The surface that this nanobody covered on its target, a transcriptional activator from Actinocrispum wychmicini, was a patch of helices and adjoining loops where aromatic and aliphatic side chains lay among charged ones. All structures and binding effects described here were computed, not measured.

Target sequence: MPAEFKVLGTFEVCVDGRLVDLGQVRQRSVLVVLAIDAERVVTVEQLVDRVWGERPPASARSTLYSYLSRLRRVLAGCGHAGIVRRAGGYVLTGDPLAVDLHRYRHLVTQARAAQNDAQALSLYEQARALWRGEAFAGIDTFWINRVRDAPGCSQAGRRTPSH

Starting nanobody: QVQLQESGGGLVQPGGSLRLSCAASGSPIRRYIMGWYRQAPGKQRELVAAIFFSGSTEYADSVKGRFTISRDNAKNTVYLQMNSLKPEDTAVYYCTALDVFRGKLYWGQGTQVTVSS

Modelled complex:
């Protein structure tokens, strides 16, 4: 049962066309952070920073592990996606193109490389169709807000200038 | 960064017409896939129309043949001509600009369209 991760709007995970209950907003934010960097390790330190921001509670790490345990259980039924522990962090495994953000980036890359206008138009139509609203709607951390400024760009291109 | 301001909403009888305008500032509209979304009470936002770089257009099935999106690059303005309006078209209408490279969708503040007898 393949999962679809929809982050270009209100965050949703769909399995066979049905919405999955992902719990509280903070727990959902953990999965959004992993989905943005699908197939890449996100360290525990990064997860705490990206989900809680500047002032995490003392219990943030234990709460994070609880969220990851529940999210892993939710995804266990999907068969094509999972949360796997790697050295120092966690990774969302599976097809990156199951995440609409990554499918969007792929489509735009293809559209820019298209050999004729009709092909480019079709690819831009598919890319536009992935947008359901504001990216990561309802999730408000400093890091998520920075990604929201340029979701189509790599992590390095979304960094906030330091002053 | 583009700023979008909609105008032209209002109350209209079924079968009537309205023309929405979206004035853009801060960036030329030719850089974006411009569009219109709407949100009816108790419903999620939905795409109504989009106009692509080539000038080609896309419409939701529910509005095909009744609504027309157009743009005027010189005035930096996008329009939505809405004909044969139905009560089901009642919603807040939002102008949008999609920056395809950044993957950023910009939104206007919205304009209310009400279709009632």
């Amino acid at each position: 049962m393949p999962a679809e991760f929809k982050v270009l709007g209100t965050f949703e995970v769909c399995v066979d066309g049905r919405l999955v209950d992902l719990g509280q907003v903070r727990q959902r934010s953990v999965l959004v952070v992993l989905a943005i960097d699908a197939e890449r390790v996100v360290t525990v330190e990064q997860l705490v920073d990206r989900v809680w921001g500047e002032r995490p509670p003392a219990s943030a790490r234990s709460t994070l592990y609880s969220y990851l345990s529940r999210l892993r259980r939710v995804l266990a039924g999907c068969g094509h996606a999972g949360i796997v522990r790697r050295a120092g962090g966690y990774v969302l495994t599976g097809d990156p193109l199951a995440v609409d953000l990554h499918r969007y980036r792929h489509l735009v890359t293809q559209a820019r490389a298209a050999q004729n206008d009709a092909q480019a138009l079709s690819l831009y139509e598919q890319a536009r169709a992935l947008w359901r609203g504001e990216a990561f709607a309802g999730i408000d951390t400093f890091w998520i807000n920075r990604v929201r400024d340029a979701p189509g760009c790599s992590q390095a291109g979304r960094r906030t200038p330091s002053h | 960064q583009v700023q979008l301001q909609e105008s032209g909403g209002g109350l209209v009888q079924p079968g009537g017409s309205l023309r929405l305008s979206c004035a853009a500032s801060g960036s030329p509209i030719r850089r974006y896939i411009m569009g219109w979304y709407r949100q009816a009470p108790g419903k999620q936002r939905e795409l109504v129309a989009a106009i692509f770089f080539s000038g080609s257009t896309e419409y939701a099935d529910s509005v095909k043949g009744r609504f027309t999106i157009s743009r005027d690059n010189a005035k930096n303005t996008v329009y939505l001509q809405m004909n044969s309006l139905k009560p089901e078209d009642t919603a807040v209408y939002y102008c949008t600009a999609l920056d395809v490279f950044r993957g950023k969708l910009y939104w206007g503040q919205g304009t209310q369209v009400t279709v009632s007898s």

Residues were numbered sequentially along each chain, not by an antibody scheme. At the start, the binder's CDR2 lay against target Leu121, Tyr124, Glu125 and Arg128, while CDR3 reached target Tyr104, Trp131 and the stretch from Asp149 to Cys153.

Were the binder to take on the first step's p.Phe52Val/p.Phe53Glu/p.Glu58Asp, the predicted result would be a large loss of binding. The two CDR2 phenylalanines had rested against target Tyr124, and Glu58 had formed a salt bridge with target Arg128. The variant could not be placed reliably. Losing both rings while shortening the acid may have removed too much support.

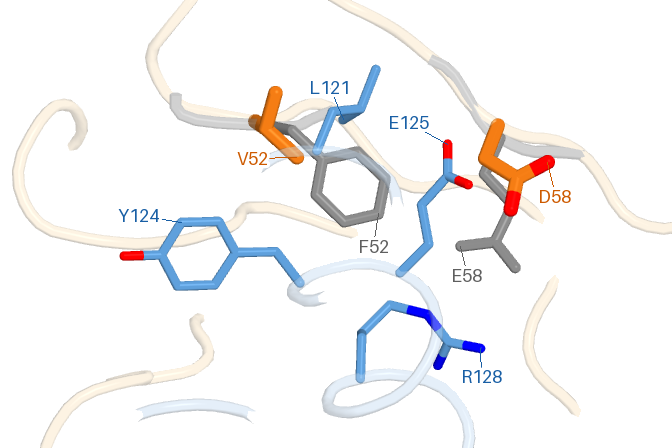
Mutations p.Phe52Val/p.Glu58Asp, laid onto the earlier pose near target Tyr124 and Arg128, with old side chains gray, new ones orange and target residues blue. Dashes in these pictures mark polar contacts in a single prediction; the text follows the consensus of the predictions, so the two can differ.

The p.Leu98Met/p.Arg102Trp/p.Gly103Leu substitutions in CDR3 sharply reduced predicted affinity. Leu98 had touched target Arg128 and Trp131, Arg102 had hydrogen-bonded to the backbone of target Asp149 and Gly152, and Gly103 had only grazed the surface. No dependable pose emerged, so the three effects could not be separated.

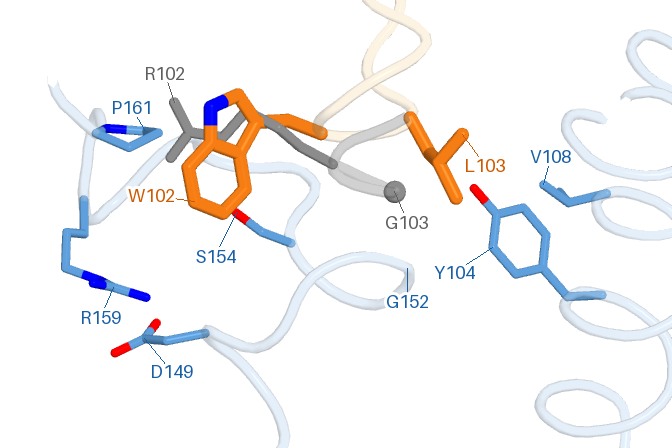
Mutations p.Arg102Trp/p.Gly103Leu near target Tyr104, Asp149 and Gly152.

According to the prediction, p.Glu58Ser/p.Leu98Asn/p.Arg102Lys made the binder far worse at holding the target. Its placement was again uncertain. Serine could not replace the salt bridge to target Arg128, asparagine put a polar group where leucine had met target Trp131, and lysine offered fewer hydrogen-bond donors than arginine. Any of these might have contributed.

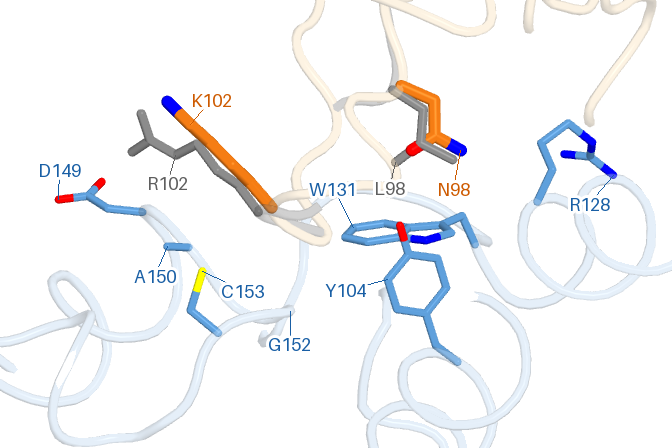
Mutations p.Leu98Asn/p.Arg102Lys, laid onto the earlier pose near target Arg128, Trp131 and Asp149.

Given p.Arg30Thr/p.Phe52Tyr/p.Gly103Val, the model expected improved binding. Tyr52 kept the phenylalanine's contacts and added a hydrogen bond to target Arg128, while Val103 brought a hydrophobic side chain against target Leu101 and Trp131. Position 30 in CDR1 had no lasting contact either way. Backbone hydrogen bonds also changed hands, with binder Phe101 now bonding to target Gly152 and binder Arg102 to target Tyr104. No single mutation could be credited, and all three were carried forward in the best design so far.

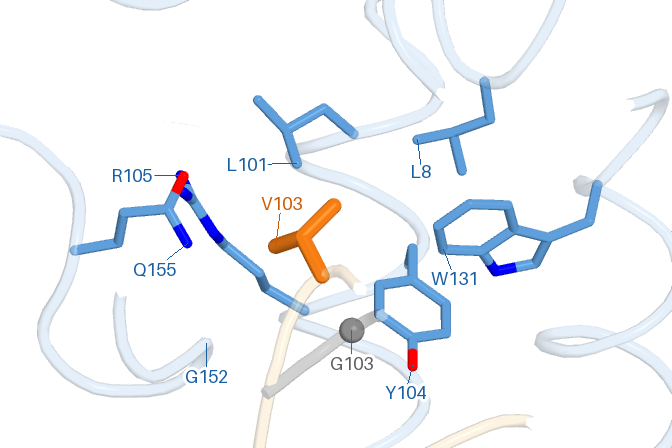
Mutation p.Gly103Val near target Leu101, Tyr104 and Trp131.

With p.Arg102Val added, the computed result was a loss of binding. Arg102 had by then formed a salt bridge with target Asp149, besides its backbone bond to target Tyr104. Valine held no consistent contact, the pose shifted, and the neighboring bond to target Gly152 disappeared. The long, charged side chain probably helped to moor the loop.

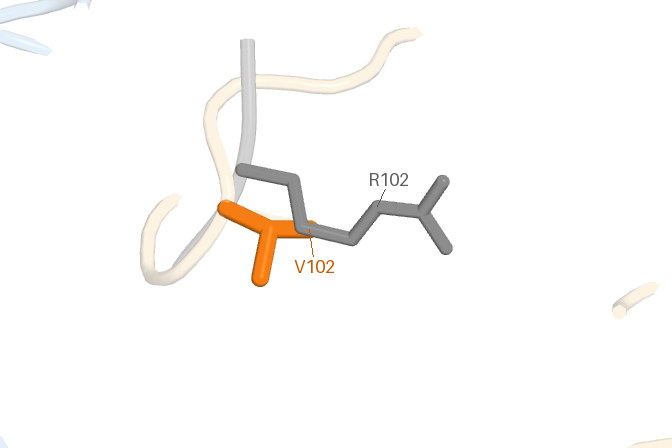
Mutation p.Arg102Val, with the old binder laid onto the new pose and no target residue close enough to be drawn.

The p.Tyr52Ser/p.Phe53Met/p.Leu105Met substitutions greatly reduced predicted affinity. Both CDR2 rings at target Tyr124 were gone, as was the CDR3 leucine against target Trp131, and the complex could not be modelled with assurance. A small serine and flexible methionines may have been poor stand-ins for those broader or branched side chains.

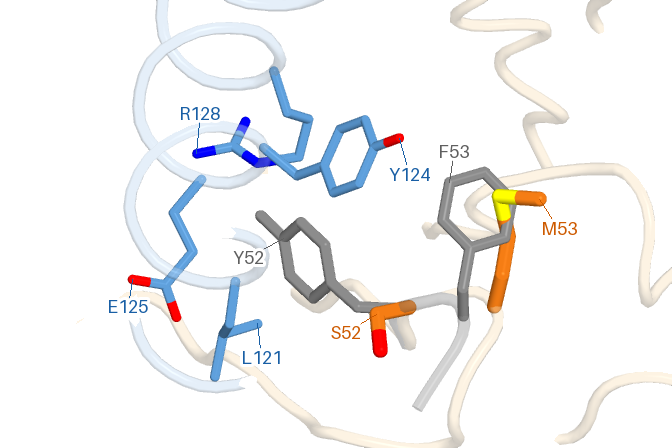
Mutations p.Tyr52Ser/p.Phe53Met, laid onto the earlier pose near target Leu121, Tyr124 and Arg128.

According to the prediction, p.Phe101Arg made the binder better at holding the target. This CDR3 residue kept its backbone hydrogen bond to target Gly152, but the ring that had leaned on target Arg112 became a positive charge beside it. Like charges normally repel, so the contacts did not explain the gain. Arg101 joined the best design so far.

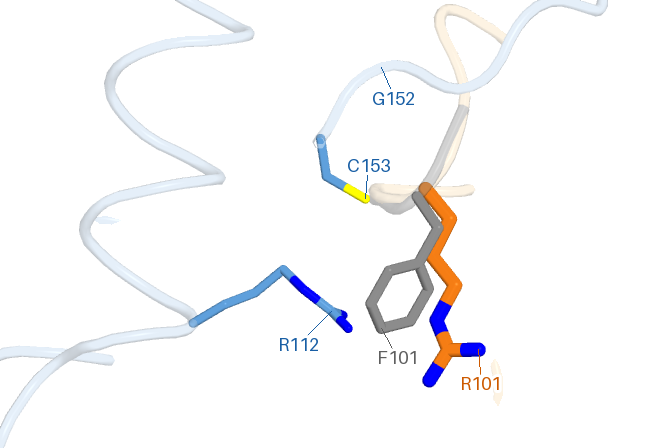
Mutation p.Phe101Arg near target Arg112, Gly152 and Cys153.

Given p.Arg101Val, the model expected diminished binding. Valine merely brushed target Arg112 and Gly152, losing the backbone bond to the latter, and binder Arg102 lost its bond to target Tyr104. Since phenylalanine and arginine had both supported these bonds, a short, beta-branched residue may have suited the loop's shape less well.

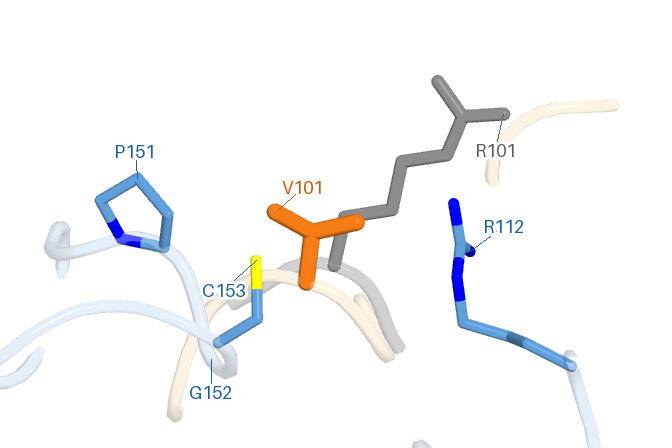
Mutation p.Arg101Val near target Arg112, Pro151 and Gly152.

Were the binder to adopt p.Phe53Leu/p.Ser56Arg/p.Arg102Ile, the predicted result would be a large loss of binding. Leu53 still met target Tyr124, and Arg56 in CDR2 gained a salt bridge to target Glu125. However, Ile102 lay against target Pro151, and CDR3 lost its backbone bonds to target Tyr104 and Gly152. The new salt bridge apparently could not offset the other changes.

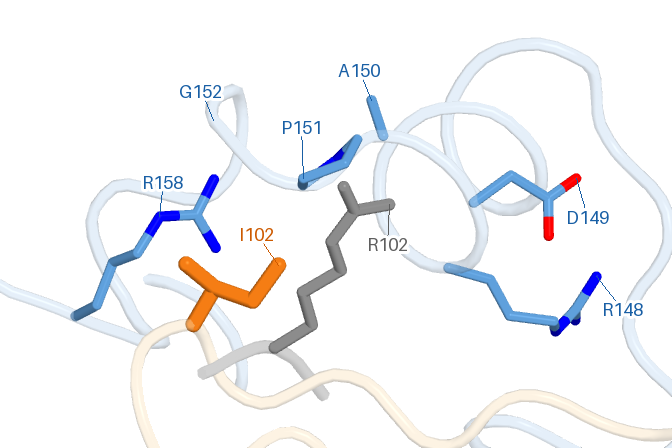
Mutation p.Arg102Ile near target Asp149, Pro151 and Gly152.

The p.Tyr52Thr/p.Ser56Ala/p.Val100Ala substitutions strongly reduced modelled affinity, leaving the binder's position unresolved. All three shrank side chains at the interface: Tyr52 and Ser56 had met target Leu121, and Val100 in CDR3 had touched target Val108 and Tyr124. Too little material may have remained to cover these helices.

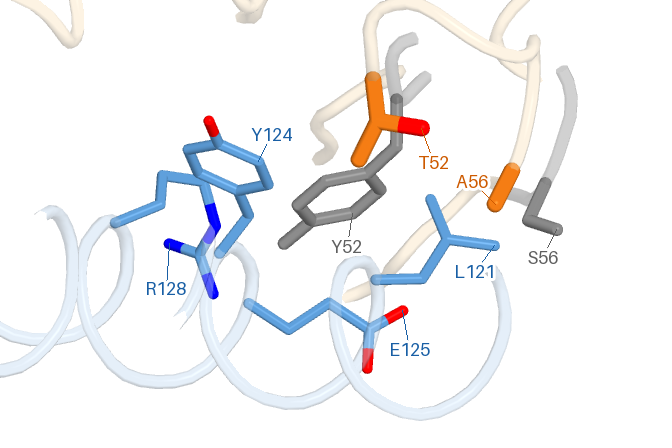
Mutations p.Tyr52Thr/p.Ser56Ala near target Leu121, Tyr124, Glu125 and Arg128.

According to the prediction, p.Phe53Arg made the binder worse at holding the target. In a different pose, the arginine formed a salt bridge and a backbone hydrogen bond with target Asp117, giving up the contact with target Tyr124. The new polar contacts seemed to be worth less than the original arrangement.

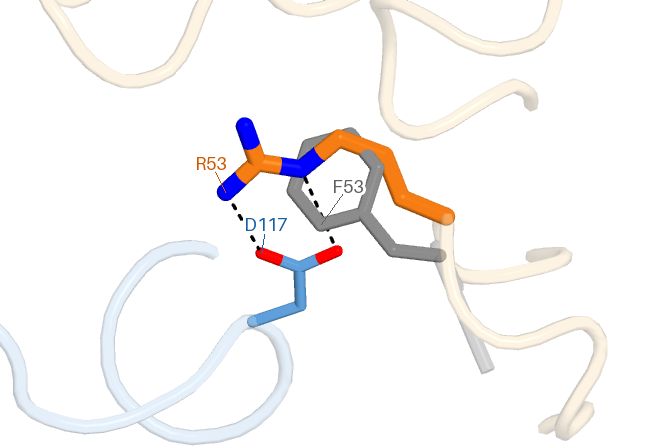
Mutation p.Phe53Arg near target Asp117, with the old binder laid onto the new pose.

Given p.Tyr52Val, the model expected greatly diminished binding. Tyrosine had spanned target Leu121, Tyr124, Glu125 and Arg128, whereas valine reached only Leu121. The binder's framework Tyr37 also lost its hydrogen bond to target Arg128. This isolated mutation suggested that hydrophobicity alone was insufficient and that the ring's breadth mattered.

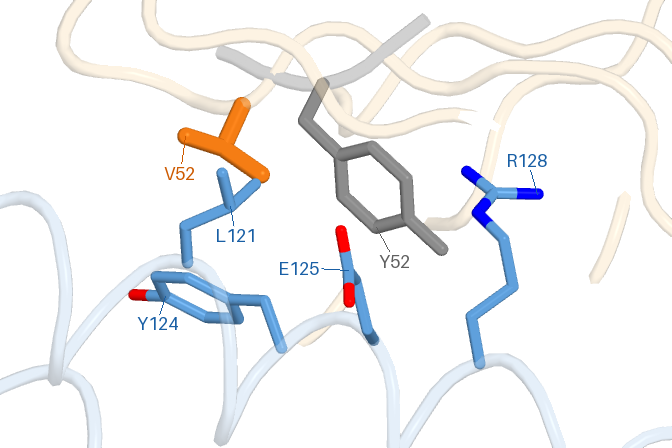
Mutation p.Tyr52Val near target Leu121, Tyr124, Glu125 and Arg128.

With p.Leu98Glu, the computed result was a severe loss of binding. Leucine had nestled among target Tyr104, Arg128 and Trp131, and its replacement yielded no trustworthy pose. Although an acid might seem a good partner for that arginine, burying a charge beside two aromatic rings was probably too costly.

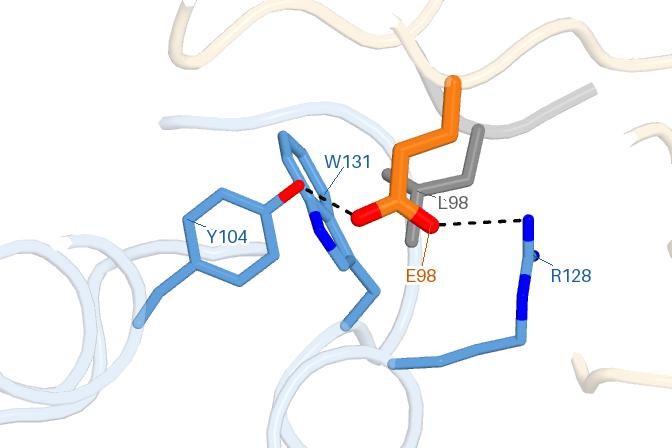
Mutation p.Leu98Glu near target Tyr104, Arg128 and Trp131.

The p.Phe53Tyr substitution sharply reduced predicted affinity. The ring still lay against target Tyr124, and the added hydroxyl gained no hydrogen bond. Elsewhere, binder Leu98 lost touch with target Tyr104, but these small differences did not account for so large a drop.

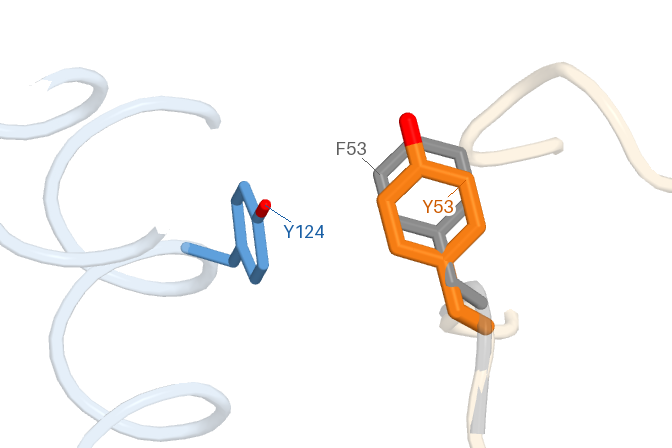
Mutation p.Phe53Tyr beside target Tyr124.

According to the prediction, p.Ile33Val made the binder far worse at holding the target. This CDR1 isoleucine had pressed against target Tyr124 and Arg128, while valine, one carbon smaller, only skimmed Arg128. The fit there was probably tight enough for a small gap to matter.

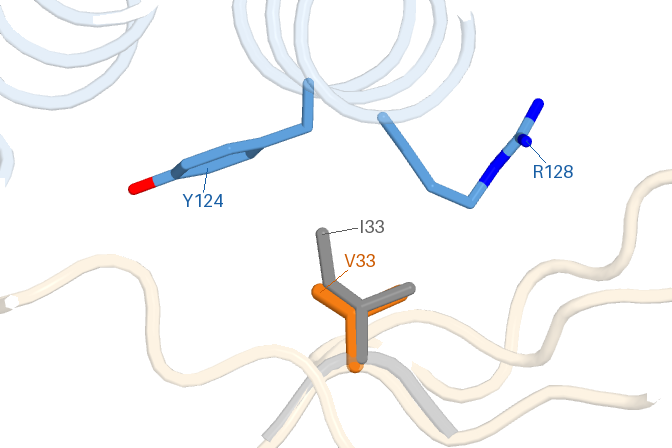
Mutation p.Ile33Val near target Tyr124 and Arg128.

Given p.Lys104Arg, the model expected improved binding. The CDR3 lysine had made only glancing contacts, but arginine lay along target Arg148, despite their shared charge, and formed a salt bridge with target Asp149. Binder Arg102 regained its own bridge to that aspartate, and binder Val103 reached target Arg148. The broad, flat guanidinium group may have drawn the loop closer, and the mutation was kept.

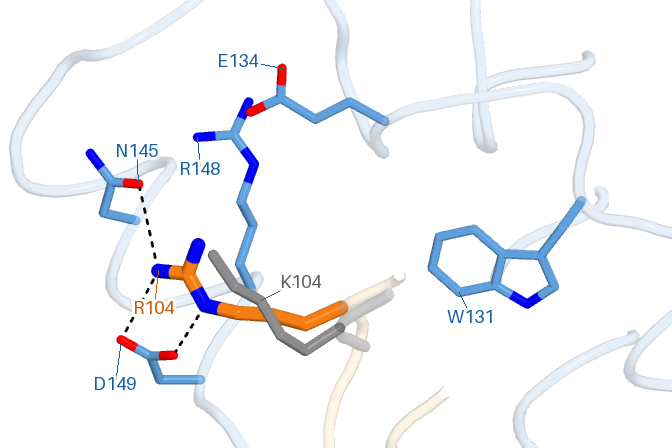
Mutation p.Lys104Arg near target Trp131, Arg148 and Asp149.

The best design overall carried p.Arg30Thr/p.Phe52Tyr/p.Phe101Arg/p.Gly103Val/p.Lys104Arg. It was predicted to bind far better than the starting nanobody, with a confidently modelled interface.

Final sequence: QVQLQESGGGLVQPGGSLRLSCAASGSPITRYIMGWYRQAPGKQRELVAAIYFSGSTEYADSVKGRFTISRDNAKNTVYLQMNSLKPEDTAVYYCTALDVRRVRLYWGQGTQVTVSS

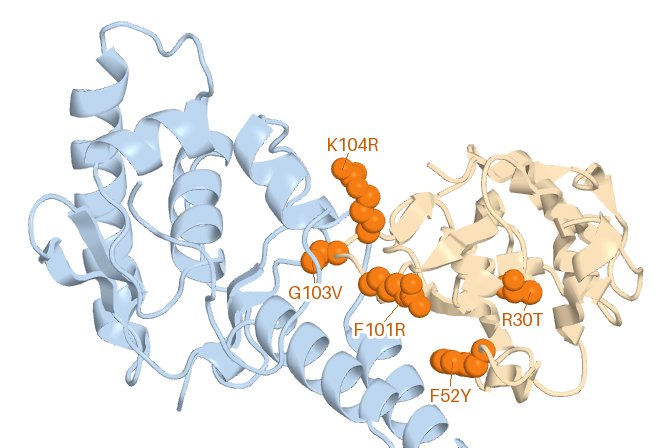
The whole final complex, with the target pale blue, the binder pale orange and side chains that differ from the start as orange spheres.

Against this target, the predictions favored close-fitting hydrophobic and aromatic side chains around its Tyr124 and Arg128: isoleucine at binder position 33, a broad ring such as tyrosine at 52, phenylalanine at 53 and leucine at 98. The binder's Tyr37 and Glu58 supplied polar partners for target Arg128, and its Val103 and Leu105 covered target Trp131, although none of these four was tested alone. At the tip of CDR3, the predictions favored arginines at 102 and 104, facing target Asp149, and another at 101 for reasons that remained unclear. They argued against shrinking binder positions 33 or 52, placing an acid at 98, giving 53 a hydroxyl or a positive charge, and putting valine at 101 or 102.